# Fitting a nanobody to a Sphingomonas nucleotide-binding protein

How does a binder grip a surface that mixes greasy side chains with acidic ones? It must cover the nonpolar patches while finding partners for any polar groups it shields from water. That is the problem posed by this site on a nucleotide-binding protein from Sphingomonas, whose sequence here may represent a single domain.

Target: MPTFVVDANVMVSAMLGRSLPLLLDIALESVLLTPMPMIFEAKHAIAQRRGADAAARVDGLLELIAPVQPFAFVHCEAEARARLEAGGQSDWPVLATALAFDAEIWSRDVDFFGIGVAVWTTRNISRAIPVRTNRNHGATDG

Starting nanobody: QVQLVESGGGLVQVGGSLRLSCVVSGSVDDMRVMGWYRQAPGKRREMVADINKKGDTVYAGSVKGRFTISRDNAKKTSYLQMNNVKPEDTGVYYCRLRASSTYWGQGTQVTVSS

Modelled complex:
Amino acid sequence: MPTFVVDANVMVSAMLGRSLPLLLDIALESVLLTPMPMIFEAKHAIAQRRGADAAARVDGLLELIAPVQPFAFVHCEAEARARLEAGGQSDWPVLATALAFDAEIWSRDVDFFGIGVAVWTTRNISRAIPVRTNRNHGATDG
Amino acid sequence: QVQLVESGGGLVQVGGSLRLSCVVSGSVDDMRVMGWYRQAPGKRREMVADINKKGDTVYAGSVKGRFTISRDNAKKTSYLQMNNVKPEDTGVYYCRLRASSTYWGQGTQVTVSS
Repeated sequence: MPTFVVDANVMVSAMLGRSLPLLLDIALESVLLTPMPMIFEAKHAIAQRRGADAAARVDGLLELIAPVQPFAFVHCEAEARARLEAGGQSDWPVLATALAFDAEIWSRDVDFFGIGVAVWTTRNISRAIPVRTNRNHGATDG
Repeated sequence: QVQLVESGGGLVQVGGSLRLSCVVSGSVDDMRVMGWYRQAPGKRREMVADINKKGDTVYAGSVKGRFTISRDNAKKTSYLQMNNVKPEDTGVYYCRLRASSTYWGQGTQVTVSS
């Protein structure tokens, strides 16, 4: 059961786009974390596009995605920033959380090149999950 | 052989407390993250809490403020202190270890009665 740190843009896409069914499917087979700053960032982006009521619905995702408090990842800030390019510094909470909890990253952005942590996009996140055929099949081979 | 053995499960009244323990046996090099997970009948297995080697914690929103995860690295043990339990806390509780591989315990039943 893999662990992924979810970036703000994944939450935004789930709320405003077509990726909520995918998020639900991935949550069945994985642990999803997100640093608290990413929740506020997602709410802010949604509020700008669809208003405060739509932004509040991000709280429904927190039944699937466990929020991580800053004290649990800020000690990894310096290491995270050292691995990130200058243009990707705002992503340090995501990487710091991944380092703190031995997790991989789920983001729609690919600015995480060369950081020493596996990164998955919405297009390929299903490949990070072991193939599960037992949902649709009546037998498991040993 | 790495094995995770849960104990402390059982029947508890609403508003009561219970403490779960998980002991890791066998040769394990790097116990990076220990965790507690639960599964109610007909539901997916969900994270309850994770704790890293430094003692940093993350909790599911449904248990925050009521449950406390801790670990004793010398005893290779994690603990879940469950306070003010609710009927929705009923389920099988699994210990998880992230080391060179991911390891799971067999689970211990917790039943919250009204």

Effects on binding are estimated by computer and the structures are modelled, so nothing here is measured. Numbering runs sequentially along each chain, without an antibody scheme. Every replacement is in the nanobody, and each mutant is built from and compared with the working design, the best so far.

## 1. R96Y

Problem: What happens when tyrosine replaces arginine 96 in CDR3?

Solution: The mutant comes out far behind in the prediction. R96 hydrogen-bonds to the target's T3 and to the backbone of its M1, whereas the tyrosine mutant cannot be placed reliably. A rigid ring probably lacks the reach and the multiple donors of arginine.

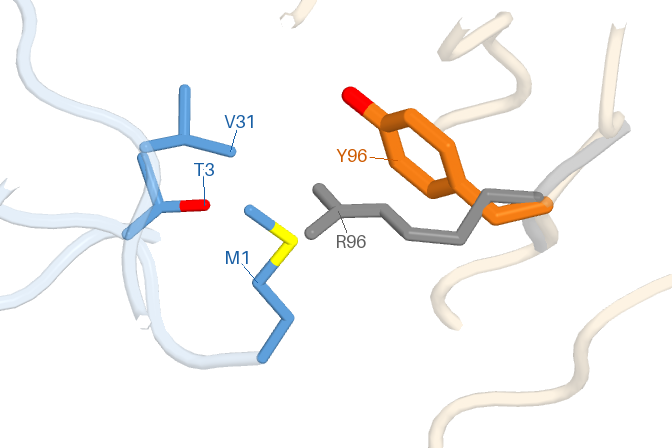
R96Y overlaid on the earlier pose near target M1, T3 and V31, with the old side chain gray, the new one orange and target residues blue. Each close-up shows one of several predicted models, with close polar atoms joined by dashes; the description keeps to bonds found in a majority of the models.

## 2. Y59F and R98L

Problem: How does the design respond to Y59F in CDR2 together with R98L in CDR3?

Solution: The pair is predicted to be strongly deleterious, and its binding geometry is uncertain. Y59 only grazes the target's A66 and P67, while R98 forms a salt bridge with target D102. Losing that charge is the likelier cause, though this mutant cannot separate the two replacements.

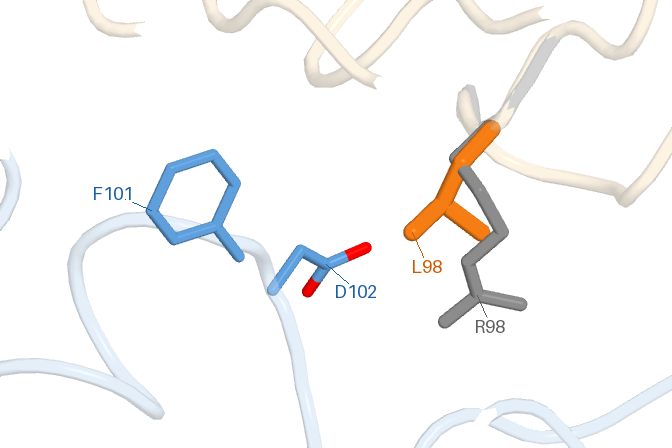
R98L overlaid on the earlier pose near target F101 and D102.

## 3. D29T and R32K

Problem: What do D29T and R32K, both in CDR1, do together?

Solution: This mutant outperforms the starting sequence in silico and becomes the working design. Neither side chain at position 29 makes lasting contact with the target. K32, like the arginine before it, lies against target D102 and forms a salt bridge with it. These contacts do not explain the gain, and neither replacement can claim it alone.

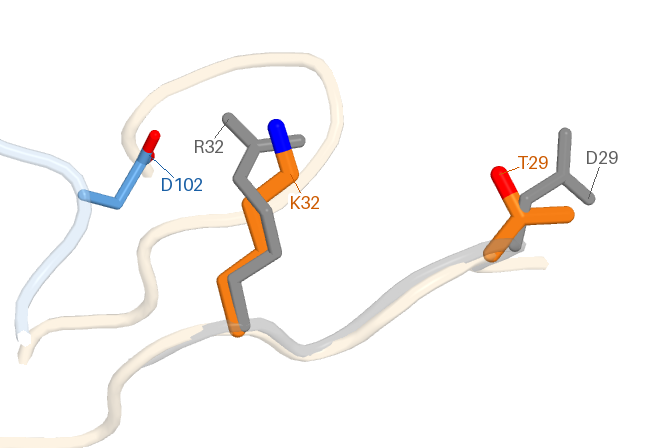
R32K and D29T, shown with target D102.

## 4. K32R and K54E

Problem: What if arginine returns to position 32 while K54 in CDR2 becomes glutamate?

Solution: The mutant underperforms in silico and is set aside. R32 keeps the salt bridge to target D102, but E54 only brushes target H75, against which K54 rests. The thinner contact or the reversed charge may be responsible, although the change at 32 could also contribute.

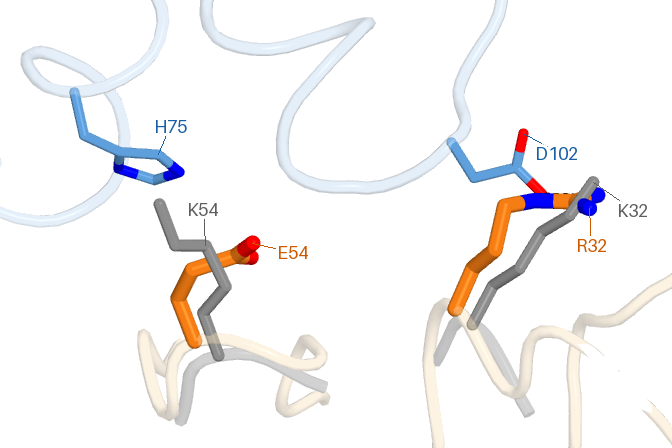
K32R and K54E, shown with target H75 and D102.

## 5. N52L

Problem: How does leucine fare in place of N52 in CDR2?

Solution: N52L is predicted to destabilize the complex severely. The asparagine hydrogen-bonds to the backbone of target A100, and without it no dependable arrangement emerges. Leucine is similar in size but nonpolar, so it may leave that backbone group covered and unpartnered.

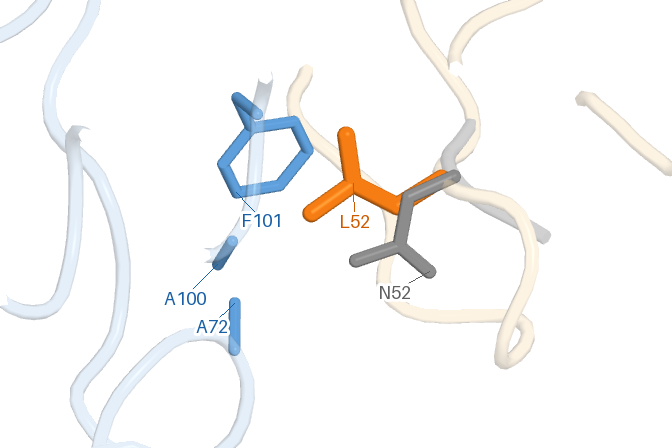
N52L overlaid on the earlier pose near target A72, A100 and F101.

## 6. N52Y

Problem: And tyrosine at the same position?

Solution: It also comes out far behind in the prediction, with no trustworthy placement. Tyrosine can hydrogen-bond, but its hydroxyl sits well beyond where the asparagine amide meets the backbone of target A100. Size and geometry seem to matter alongside polarity.

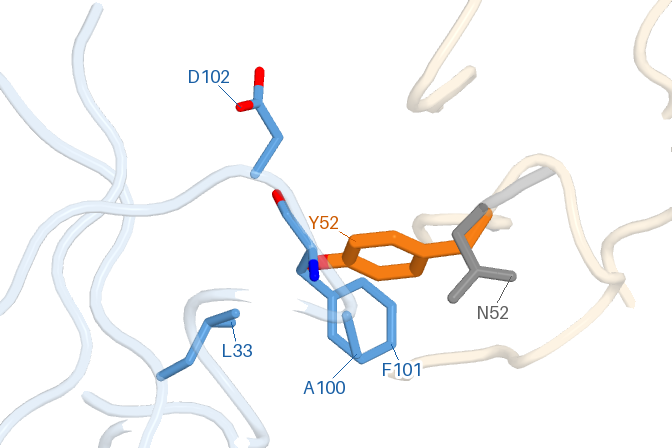
N52Y overlaid on the earlier pose near target L33, A100, F101 and D102.

## 7. R98Y

Problem: What follows from putting tyrosine at position 98 in CDR3?

Solution: The mutant underperforms badly in silico. In the working design, R98 engages target D102 through both a salt bridge and a hydrogen bond to its backbone. A neutral ring presumably cannot do both jobs, and the modelled complex becomes unreliable.

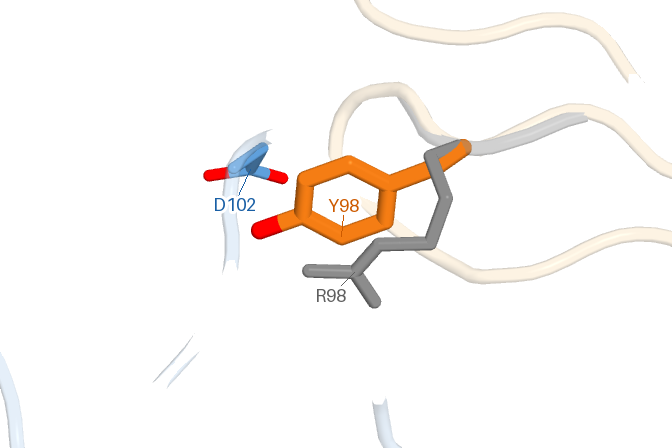
R98Y overlaid on the earlier pose near target D102.

## 8. D56K and R98K

Problem: What is the effect of lysines at both 56 in CDR2 and 98 in CDR3?

Solution: The pair is predicted to be strongly deleterious, with the nanobody's position left in doubt. D56 lies against target A72 and hydrogen-bonds to target H75, and lysine reverses its charge. At 98, lysine keeps the charge but lacks the broad guanidinium group that engages target D102. Either replacement could account for the loss.

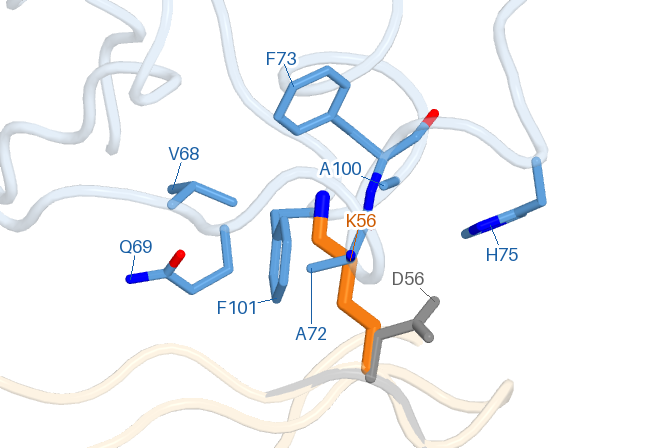
D56K overlaid on the earlier pose near target residues including A72, H75 and F101.

## 9. K32Y and N52H

Problem: How do K32Y in CDR1 and N52H in CDR2 perform together?

Solution: They come out far behind in the prediction and yield no credible complex. Tyrosine cannot reproduce K32's salt bridge to target D102, and histidine may fit poorly where N52 meets the backbone of target A100. Their separate effects are unknown.

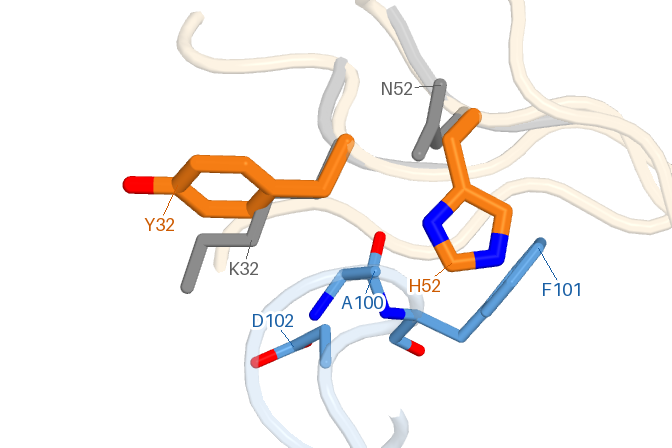
N52H and K32Y overlaid on the earlier pose near target A100, F101 and D102.

## 10. T102D

Problem: What does aspartate do in place of the nanobody's T102, in CDR3?

Solution: T102D is predicted to be strongly beneficial, and the working design adopts it. The threonine has no persistent contact, and the aspartate only skims target M1. The larger changes lie nearby: R96 now rests against target M1, and R98 gains a hydrogen bond to the backbone of target F101 while losing its salt bridge to target D102. The new acid may help position these arginines, which would make its benefit indirect.

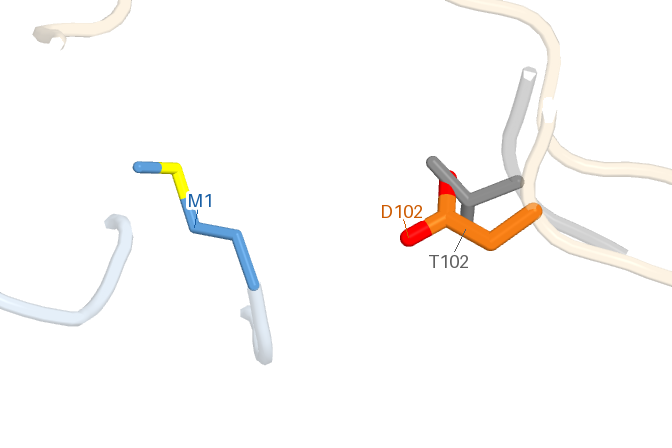
The nanobody's T102D, shown with target M1.

## 11. R98L

Problem: How does R98L behave alone in this new background?

Solution: It is predicted to destabilize the complex greatly, and no convincing placement remains. R98 now hydrogen-bonds to target T3 and to the backbones of target F101 and D102. Leucine's side chain can make none of these bonds, which suggests that arginine's donors matter even without the salt bridge.

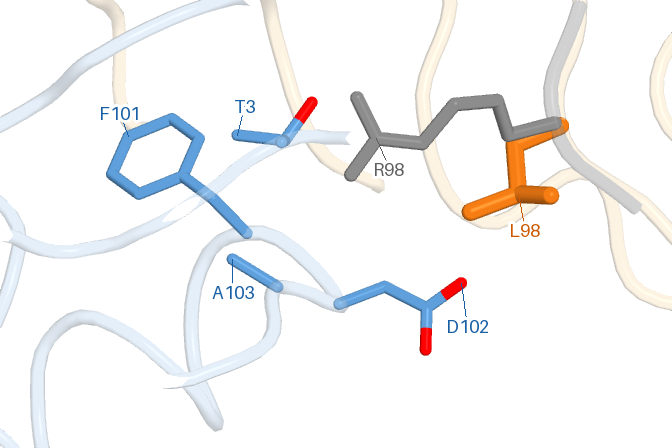
R98L overlaid on the earlier pose near target T3, F101, D102 and A103.

## 12. D102E

Problem: What if the nanobody's D102 is lengthened to glutamate?

Solution: The replacement is predicted to be neutral, so aspartate stays. Glutamate turns a glancing contact with target M1 into a hydrogen bond to its backbone, with no evident reward. The shared negative charge may matter more than the exact reach.

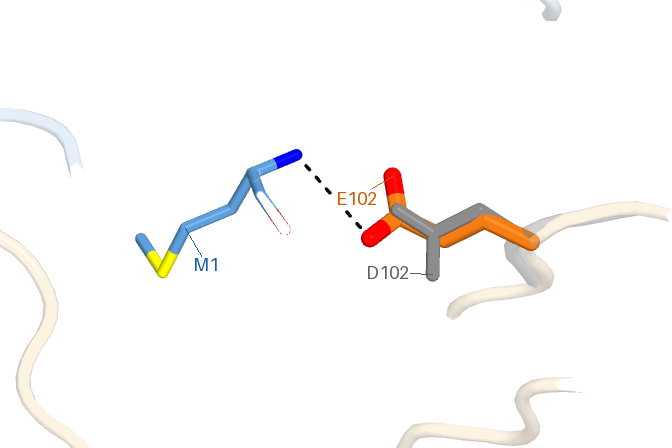
The nanobody's D102E, shown with target M1.

## 13. R96P

Problem: What does proline do at position 96 in CDR3?

Solution: This mutant underperforms by a wide margin in silico, and its orientation is unresolved. R96 lies along target M1 and hydrogen-bonds to its backbone. Proline, like tyrosine, probably cannot supply that interaction, and it may also distort the base of CDR3.

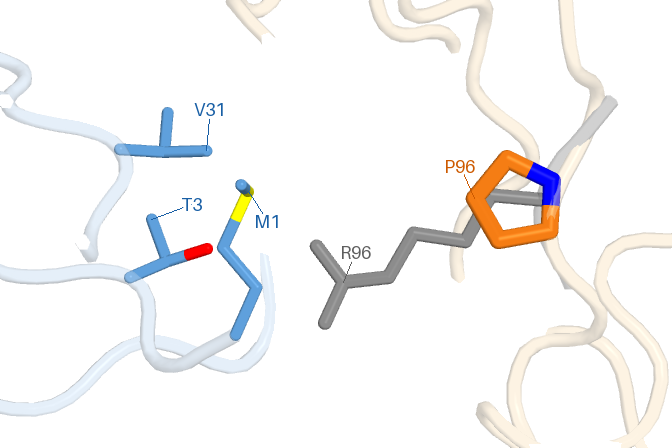
R96P overlaid on the earlier pose near target M1, T3 and V31.

## 14. D56E

Problem: How does glutamate compare with aspartate at 56 in CDR2?

Solution: The two finish about level in the prediction, and D56 is retained. E56 preserves the contact with target A72 and the hydrogen bond to target H75, although R96 no longer rests against target M1. There appears to be room for the extra methylene.

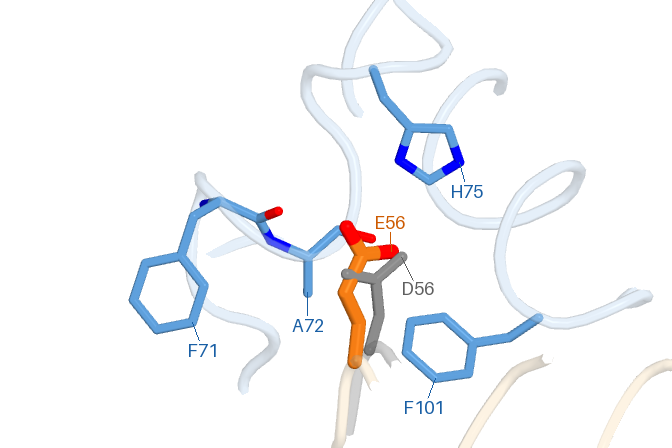
D56E, shown with target F71, A72, H75 and F101.

## 15. T57G

Problem: What happens when T57 in CDR2 loses its side chain to become glycine?

Solution: The mutant comes out ahead in the prediction and is the new working design. The threonine's faint contacts with target A72 and F101 disappear, and its neighbors rearrange. N52 switches its hydrogen bond from the backbone of target A100 to that of A72, and settles against target F101. D56 gives up its bond to target H75 and gains contact with target F71. Glycine's flexibility may let the loop sit more snugly.

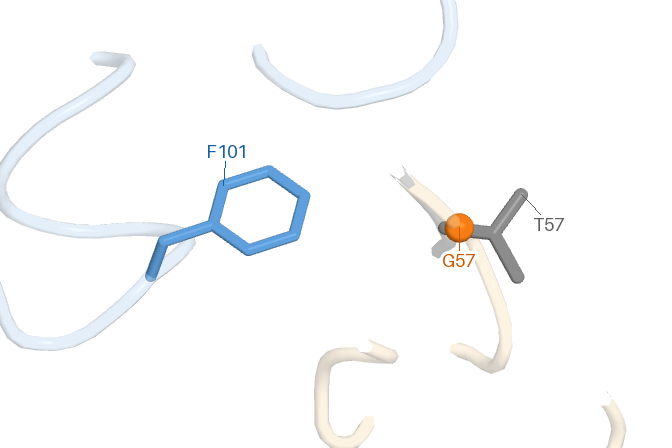
T57G, shown with target F101.

## 16. R98S

Problem: How does serine fare at position 98 in CDR3?

Solution: R98S is predicted to be highly deleterious, leaving the binding mode unsettled. Serine is polar, but one short hydroxyl is unlikely to span target T3 and the backbones of target F101 and D102 as arginine does.

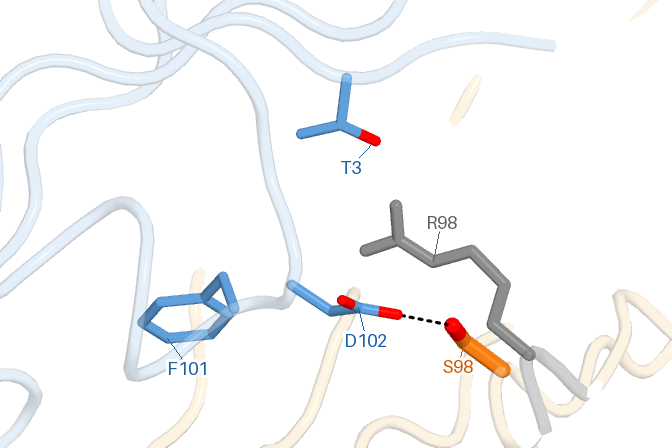
R98S, shown with target T3, F101 and D102.

## 17. T29S

Problem: What changes when T29 in CDR1 becomes serine?

Solution: The predicted effect is negligible, and threonine stays. Neither residue holds a contact with the target, so the missing methyl group plausibly has little to influence.

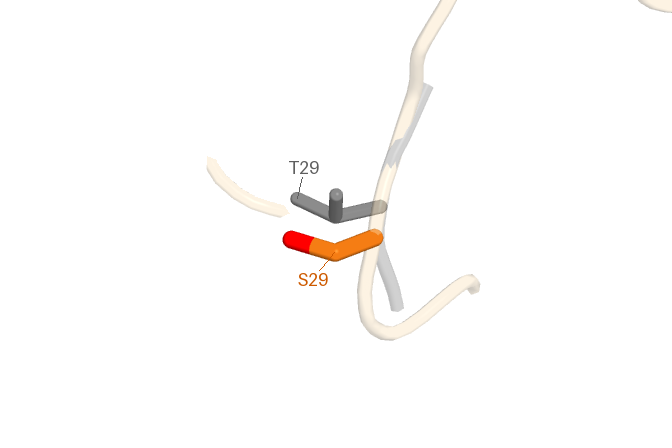
T29S, with no target residue close enough to be drawn.

## 18. D56F

Problem: What does phenylalanine do at position 56 in CDR2?

Solution: It comes out neither ahead nor behind in the prediction, so the working design is unchanged. F56 touches target F71 and A72, just as D56 does. With the hydrogen bond to target H75 already gone, this position seems to need no acid, yet gains nothing from a ring.

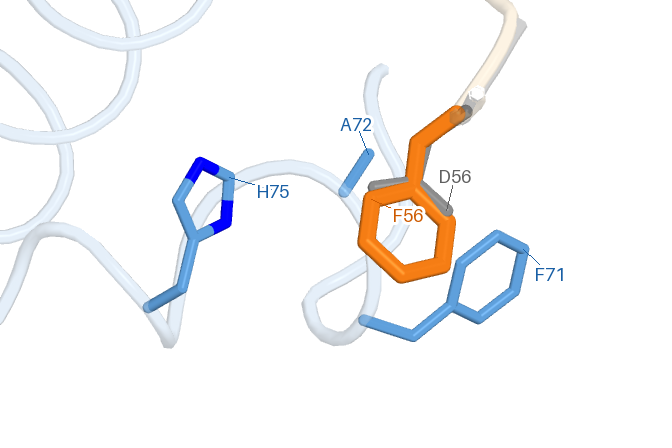
D56F, shown with target F71, A72 and H75.

## What the predictions favor

The best design carries D29T, R32K, T57G and T102D. It comes out far ahead of the start in the prediction, with a confidently modelled interface.

Final nanobody: QVQLVESGGGLVQVGGSLRLSCVVSGSVTDMKVMGWYRQAPGKRREMVADINKKGDGVYAGSVKGRFTISRDNAKKTSYLQMNNVKPEDTGVYYCRLRASSDYWGQGTQVTVSS

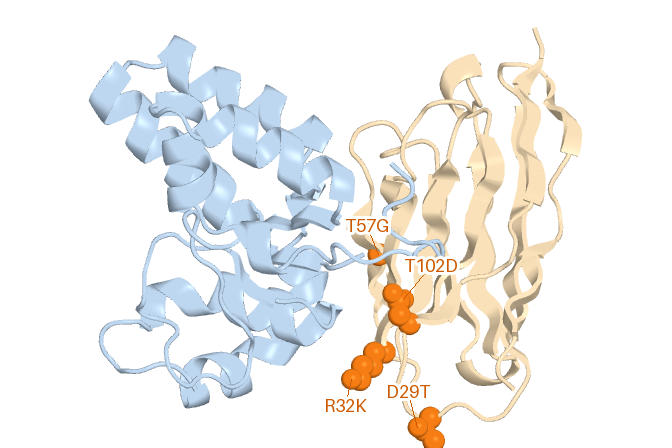
The final complex, with the target pale blue, the nanobody pale orange and the side chains that differ from the start as orange spheres.

The predictions favor long, donor-rich arginines in CDR3: R96 for the backbone of target M1, and R98 for target T3 and the backbones of F101 and D102. They also favor an acid at nanobody position 102, a compact amide at 52 for the target backbone, and glycine at 57. K32 pairs with target D102 and K54 rests on target H75, though neither is tested alone.

The nonpolar part of the modelled interface rests on residues that are never varied. The nanobody's V33 meets target F101, V58 covers target L33, A66, V68 and F101, and the framework's Y37 and M47 meet target V31. Framework R44 lies against target L28 and forms a salt bridge with target E29.

Position 56 tolerates either acid or, with G57 present, phenylalanine, and position 29 accepts threonine or serine. The changes to avoid are those that remove either CDR3 arginine or put a nonpolar or bulky side chain at 52, since every such mutant is predicted to bind far worse.